Substitutions in an antibody Fv modelled against the urokinase receptor

The target is a UPAR/Ly6 domain of the urokinase plasminogen activator surface receptor from Chlorocebus aethiops.

Target sequence: LRCMQCKSNGDCRVEECALGQDLCRTTIVRMWEEGEELELVEKSCTHSEKTNRTMSYRTGLKITSLTEVVCGLDLCNQGNSGRAVTFSRSRY

Starting Fv, numbered sequentially along each chain: VH: QVQLVQSGAEVKKPGASVKVSCKAFGYNFTGSDIHWVRQAPGQGLEWVGWIDPGDGDTNYAQKFQGRVTMTRDTSISTAYMELSRLRSDDTAVYYCARNGRDGPGRRIWGQGTMVTVSS VL: DIQMTQSPSSVSASVGDRVTIACRASESVFYSLNWYQQRPGKAPQLLIYAASNLVSGVPSRFSGSGSGTDFTLTINSLQPEDFATYYCQQDLLLPWTFGGGTKLEIK

This is the structural model for those sequences.
């Protein structure tokens, strides 16, 4: 199985999946804190046991939302789902 | 200056409960959340849970669910962690940590409270 | 839960050496990776947050890098006060999870 492998900075390549990695993933994290919003997107091969998930957490005034979508066809995580949106890391 | 001061060391028998306090100084107590983290002797760090001092909302690690209670008294800027049905593997230093509104860069830890559980 | 694996578990080094400590997450934590220093008998102290940002007052010989699952703490030109235990920690998801620690000892 081949999947897109994308880092949150937008660098992408094709990944040949290892044994036991029969799915491609797209993971989107949104973080909201004090009026600041950050969205990060990653893609890769992932384990065959992974399923779609959505979750959110609050720790004080920070809200983190994670959405992960998996698919099982060659290069199926290629395309327009999410883009890396980077804010200056000097705020962190 | 921002500071968290914890209650003194405790020695308990198995089956008892312990309540550790964490008093905040130098900032708006209800404006920052408090995390509790423990460290068994010679071992790593383990997250116990979290409390929002503003509304008293909590979130506990699953392994402590049903045994831990986190509370606060805003009138004295103090957070509490109570752990019940103690067993010997609860022996650890318990830390409170303030998680500031401007992210982890302003995270301040208390000095720690040693809790020893022995028969 | 996100598992954090540190390596090595201990390092023996001399003053002036360059030391590199690795941390791997079981799934991506994006940039939500922190490094702590802990001296014996003391609370952990935050050195680096969000993978690469130095806490105010931390010496510039400390640096962090990485994103996703693989992260590195580097100490350039080791000083006597740097002999301590170092922990990585993810704070993307609850529960917070920590690496097993790396003890840095004088050779």

However plausible they seem, the structures and binding effects described here are computed, not measured.

The first variant is H:G31D/H:D33N/H:G103S (H: and L: mark the heavy and light chains, and target residues have no prefix). In the starting design, H:D33 of CDR-H1 rests against T59 and hydrogen-bonds to the G60 backbone, while neither glycine has a stable contact. The calculation strongly disfavors the variant. It yields no reliable pose, so contacts cannot show which substitution is responsible.

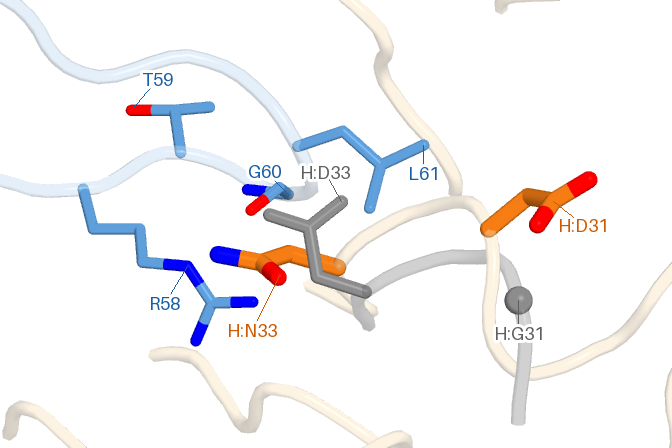
H:D33N and H:G31D are shown near R58, T59, G60 and L61, with old side chains in gray, new ones in orange and target residues in blue. Only one of the repeated predictions is pictured each time, with dashes for its possible hydrogen bonds; the discussion ignores those that don't recur across predictions.

L:Y31K/L:Y49L/L:L92W replaces a CDR-L1 tyrosine that hydrogen-bonds to S8, a framework tyrosine with no stable contact, and a CDR-L3 leucine lying against V29. This variant is also strongly disfavored, and its placement on the target is uncertain. Loss of the S8 bond or crowding at V29 could contribute, but neither is tested alone.

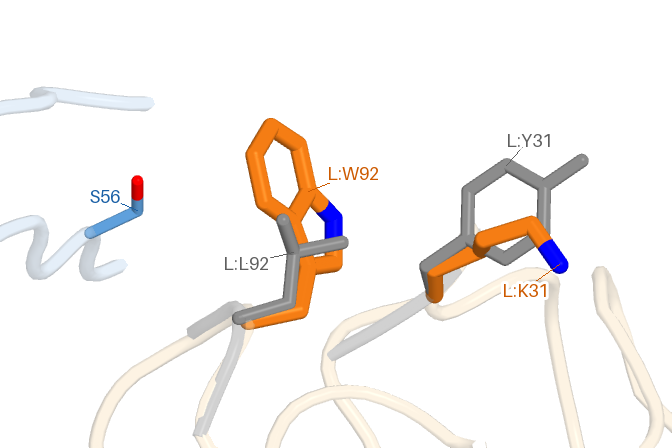
L:L92W and L:Y31K are shown with target residue S56.

H:D102S changes a CDR-H3 aspartate that makes no consistent contact with the target. The substitution is favored by the calculation, and the variant becomes the parent, the design on which further changes are made and judged. The serine only grazes E33, R91 and Y92. Removing a negative charge near the acidic E33 is therefore a likelier explanation than added packing.

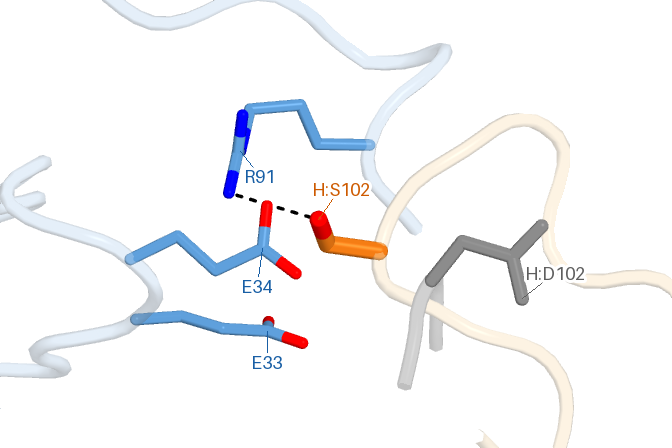
H:D102S is shown with E33, E34 and R91.

In H:P104T/H:G105I/L:W96F, the original proline and tryptophan lack stable contacts, and the glycine just reaches Y92. The calculation favors the combination, and all three substitutions are carried forward. L:F96 in CDR-L3 now packs against Y57, as does H:W50, whereas H:T104 only brushes E33 and H:I105 has no regular partner. The smaller aromatic ring may fit better beside Y57, although an effect on the shape of CDR-H3 is also possible.

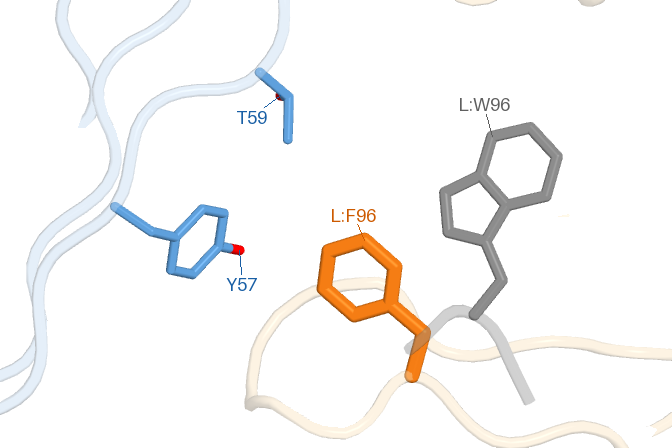
L:W96F is shown with Y57 and T59.

H:D57E/H:G103T/H:R106F alters positions that do little at this parent's interface, with only H:G103 in marginal contact with E33. The calculation is essentially indifferent, and the parent is kept. The threonine remains marginal, and the other new side chains form no lasting contacts. Elsewhere, gains that include hydrogen bonds to T59 may offset the loss of H:W50 packing and of the salt bridge between H:D52 and R58.

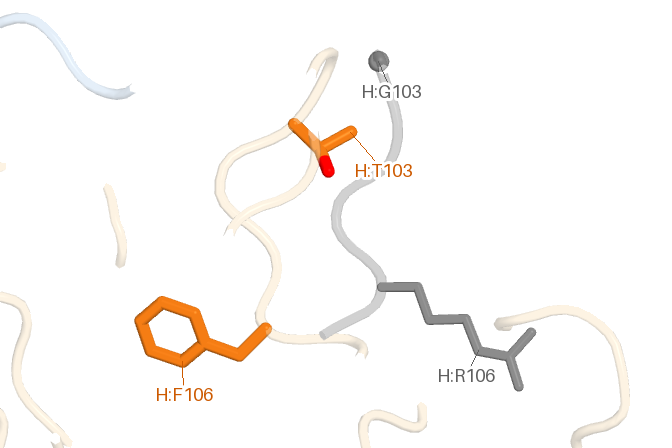
H:G103T and H:R106F are shown, with no target residue near enough to draw.

The variant H:G31Y/H:S102I/L:D91I replaces a glycine that grazes G60, a serine that grazes E34 and L61, and an aspartate whose backbone hydrogen-bonds to Y57. It is strongly disfavored by the calculation, even though H:I102 packs against E33, E34 and L61 and L:I91 keeps the backbone bond. H:Y31 finds no stable partner, and H:W50 moves from Y57 and T59 to R58. Covering two carboxylates with a hydrophobic side chain may cost more than the packing returns, though the other substitutions could share the blame.

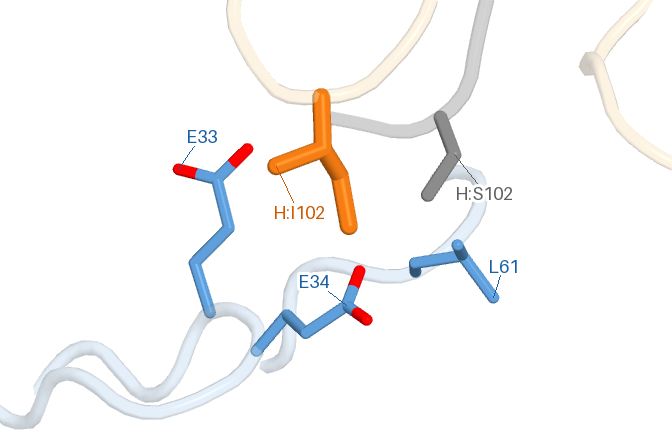
H:S102I is shown with E33, E34 and L61.

L:E27Y/L:S32L/L:L94M involves both CDR-L1 and CDR-L3. In the parent, L:E27 forms salt bridges with K50 and R53, L:S32 lightly touches M31, and L:L94 lies against M55 and Y57. The calculation disfavors this set by a wide margin and gives no dependable pose. Tyrosine cannot supply the charge that pairs with K50 and R53, which is one plausible cause.

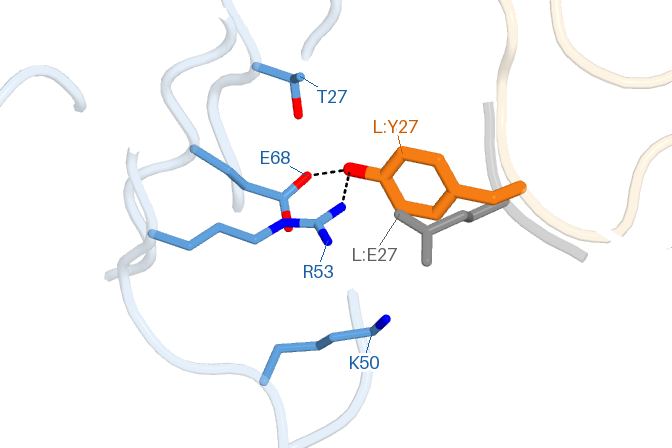
L:E27Y is shown with T27, K50, R53 and E68.

H:D33N/L:L94M changes the aspartate that contacts T59 and the G60 backbone, together with the leucine on M55 and Y57. The pair is slightly disfavored. The asparagine retains the aspartate's contacts and adds a bond to the R58 backbone, while the methionine keeps Y57 but loses M55. L:E27 also loses its bridge to K50. The mild result suggests that neither substitution alone explains the large penalties of the earlier variants containing them.

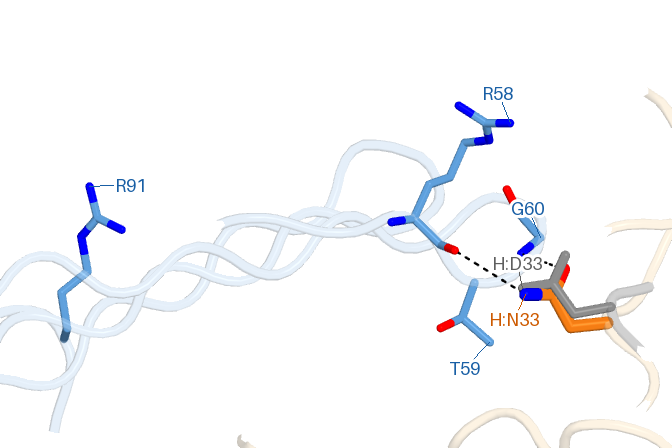
H:D33N is shown with R58, T59, G60 and R91.

H:T58V/L:L94W combines a change at a CDR-H2 threonine lacking stable contacts with another replacement of the leucine on M55 and Y57. The calculation disfavors it. The tryptophan makes only glancing contact with Y57, and the pose shifts, bringing H:W50 and H:D57 to R58 while H:D33 loses its packing on T59. The indole may be too bulky for this site, although the valine's share is unknown.

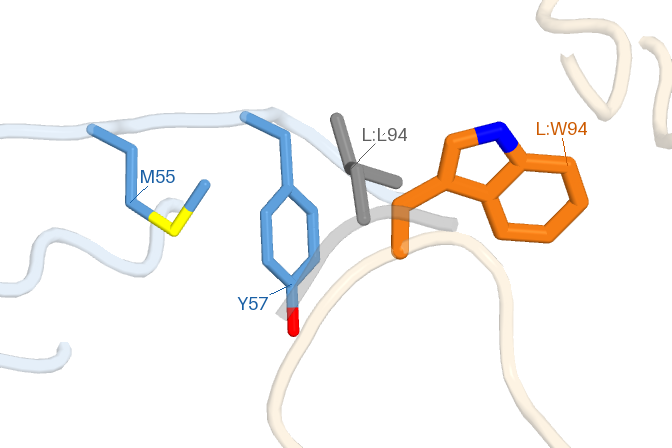
L:L94W is shown with M55 and Y57.

In H:N99S/L:L94Y, the same leucine is replaced along with a CDR-H3 asparagine that just reaches T59. This variant is favored by the calculation and becomes the parent. L:Y94 packs against Y57 and T59 and hydrogen-bonds to the R58 backbone, while H:S99 has no stable contact. The heavy chain regroups around R58: H:D33 forms a salt bridge with it and H:W50 and H:D52 pack against it, at the expense of contacts with Y57 and T59. Tyrosine probably suits this strand because it offers both a flat ring and a hydroxyl for the backbone, though the smaller serine may also help.

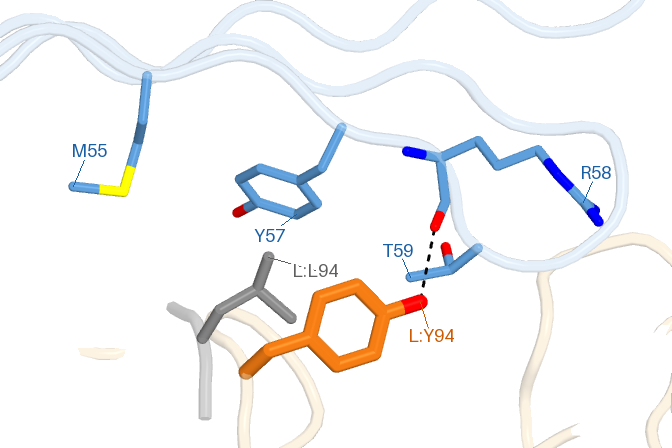
L:L94Y is shown with M55, Y57, R58 and T59.

H:D52E lengthens a CDR-H2 side chain that both packs against R58 and forms a salt bridge with it. The change is neither favored nor disfavored, so the aspartate stays. The glutamate keeps the packing but not the bridge, and the bridge from H:D57 is lost as well. These losses do not explain the neutral result, which suggests that not every ion pair with R58 is essential.

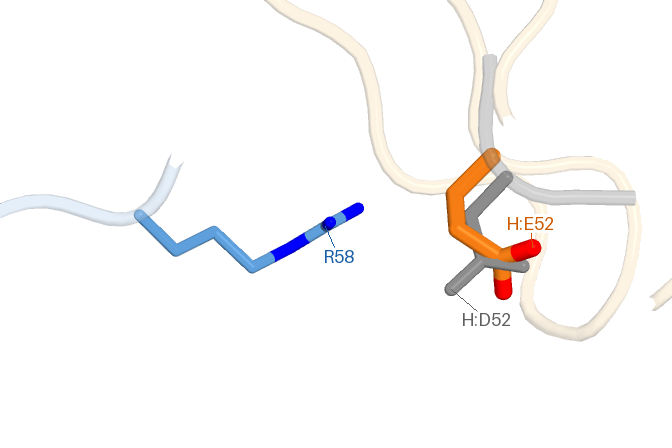
H:D52E is shown with R58.

H:G103L/L:F96S replaces a glycine at the fringe of T59 and G60 and the phenylalanine that, in this parent, rests on T59. The calculation strongly disfavors the pair. L:S96 has no stable contact, H:L103 only skims E33 and E36, and the recently gained contacts around R58 come apart. The ring may support that arrangement, but a leucine could also distort CDR-H3.

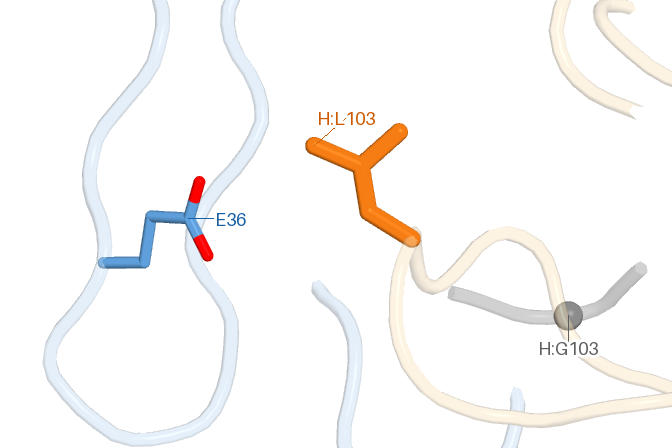
H:G103L is shown with E36.

H:P53T/H:G103S/L:Y94L changes a proline without stable contacts, the same glycine, and the tyrosine that engages Y57, T59 and the R58 backbone. It is disfavored by the calculation. H:S103 packs against Y92, and the restored leucine returns to M55 and Y57 without the backbone bond. The R58 contacts that arrived with the tyrosine disappear although H:S99 remains. This supports a role for L:Y94 in organizing the site, without isolating it.

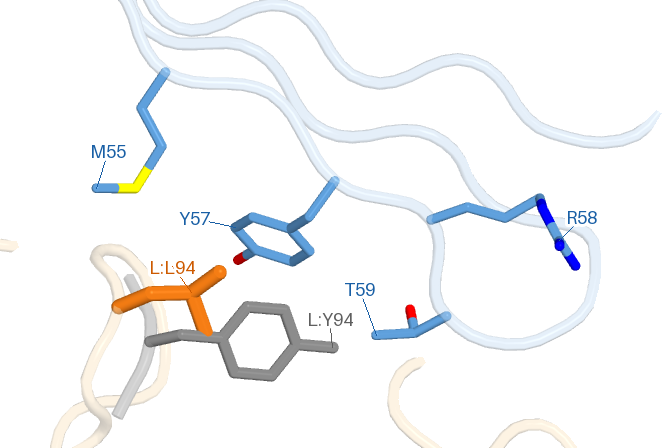
L:Y94L is shown with M55, Y57, R58 and T59.

H:R101F/H:S102K/L:F30R spans CDR-H3 and CDR-L1. H:R101 pairs with E34 and holds L61 through packing and a backbone bond, H:S102 hydrogen-bonds to E33 and T59, and L:F30 covers T27, V29, L40, V41 and E42. The variant is heavily disfavored, and no trustworthy pose emerges. Removing a salt bridge and placing a charge on a largely nonpolar patch are both likely costs, but they cannot be separated from the effect of the lysine.

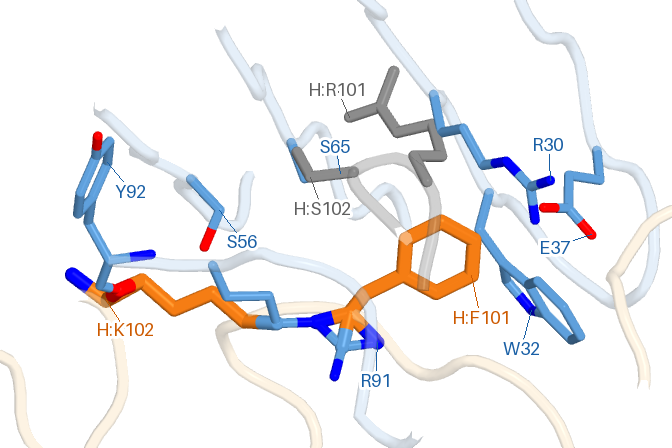
H:R101F and H:S102K are shown with R30, W32, E37, S56, S65, R91 and Y92, with the parent overlaid on the variant's pose.

H:D57E/L:S28Q lengthens an aspartate that now pairs with R58 and a serine that hydrogen-bonds to E42. The calculation strongly disfavors the combination. Both interactions survive, and the glutamine adds packing against E42, but L:Y31 loses its bond to S8 and H:R101 shifts its packing from L61 to E34. The contacts account poorly for so large an effect. H:D57E appeared earlier in a neutral variant, which casts suspicion on the glutamine, although H:D57 had no stable contact in that parent.

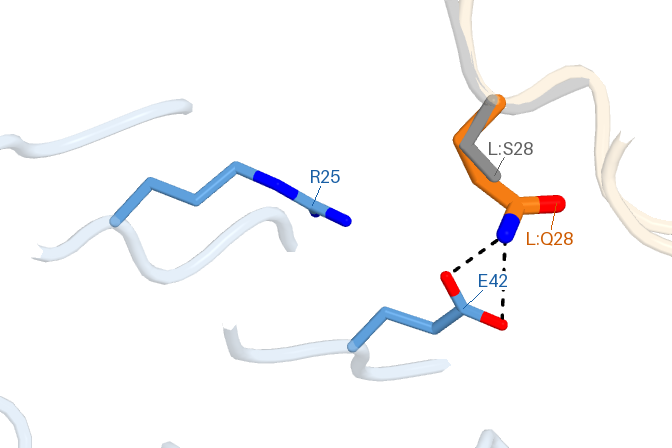
L:S28Q is shown with R25 and E42.

The best design overall carries H:N99S/H:D102S/H:P104T/H:G105I/L:L94Y/L:W96F. The calculation strongly favors it over the starting Fv and predicts its interface with confidence.

Final sequence: VH: QVQLVQSGAEVKKPGASVKVSCKAFGYNFTGSDIHWVRQAPGQGLEWVGWIDPGDGDTNYAQKFQGRVTMTRDTSISTAYMELSRLRSDDTAVYYCARSGRSGTIRRIWGQGTMVTVSS VL: DIQMTQSPSSVSASVGDRVTIACRASESVFYSLNWYQQRPGKAPQLLIYAASNLVSGVPSRFSGSGSGTDFTLTINSLQPEDFATYYCQQDLLYPFTFGGGTKLEIK

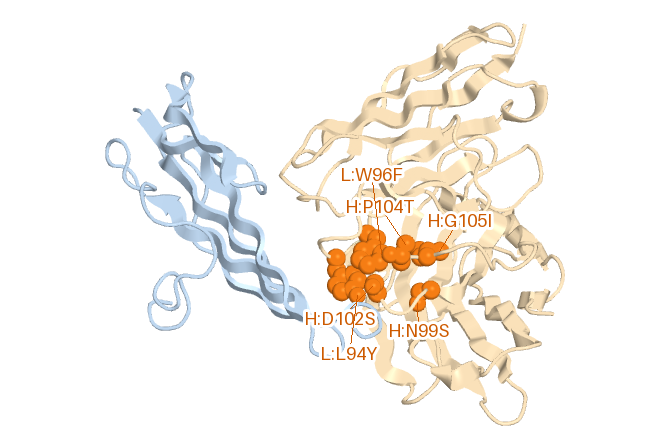
The whole final complex is shown with the target in pale blue, the binder in pale orange and side chains that differ from the start as orange spheres.

The predictions favor a binder that surrounds the target segment from Y57 to L61 with aromatic and acidic side chains. L:Y94 supplies ring packing and a bond to the R58 backbone, L:F96 rests on T59, and L:L93 covers Y57 and L66. R58 lies against H:W50 among the carboxylates of H:D33, H:D52 and H:D57, with glutamate tolerated at H:52. Beside the acidic E33 and E34, the preferred design has an arginine at H:101 and a small, neutral, polar serine at H:102, the only improvement traced to a single substitution. It also keeps L:F30 and L:L92 on the nonpolar surface around V29, an acid at L:27 for K50 and R53, and hydrogen bonds from L:S28 to E42 and from L:Y31 to S8.

The predictions argue against aspartate at H:102. Less certainly, because these changes come in combination, they also argue against isoleucine or lysine there, tryptophan at L:94, a longer side chain at L:28, and loss of the rings at L:30 and L:96 or the charges at L:27 and H:101.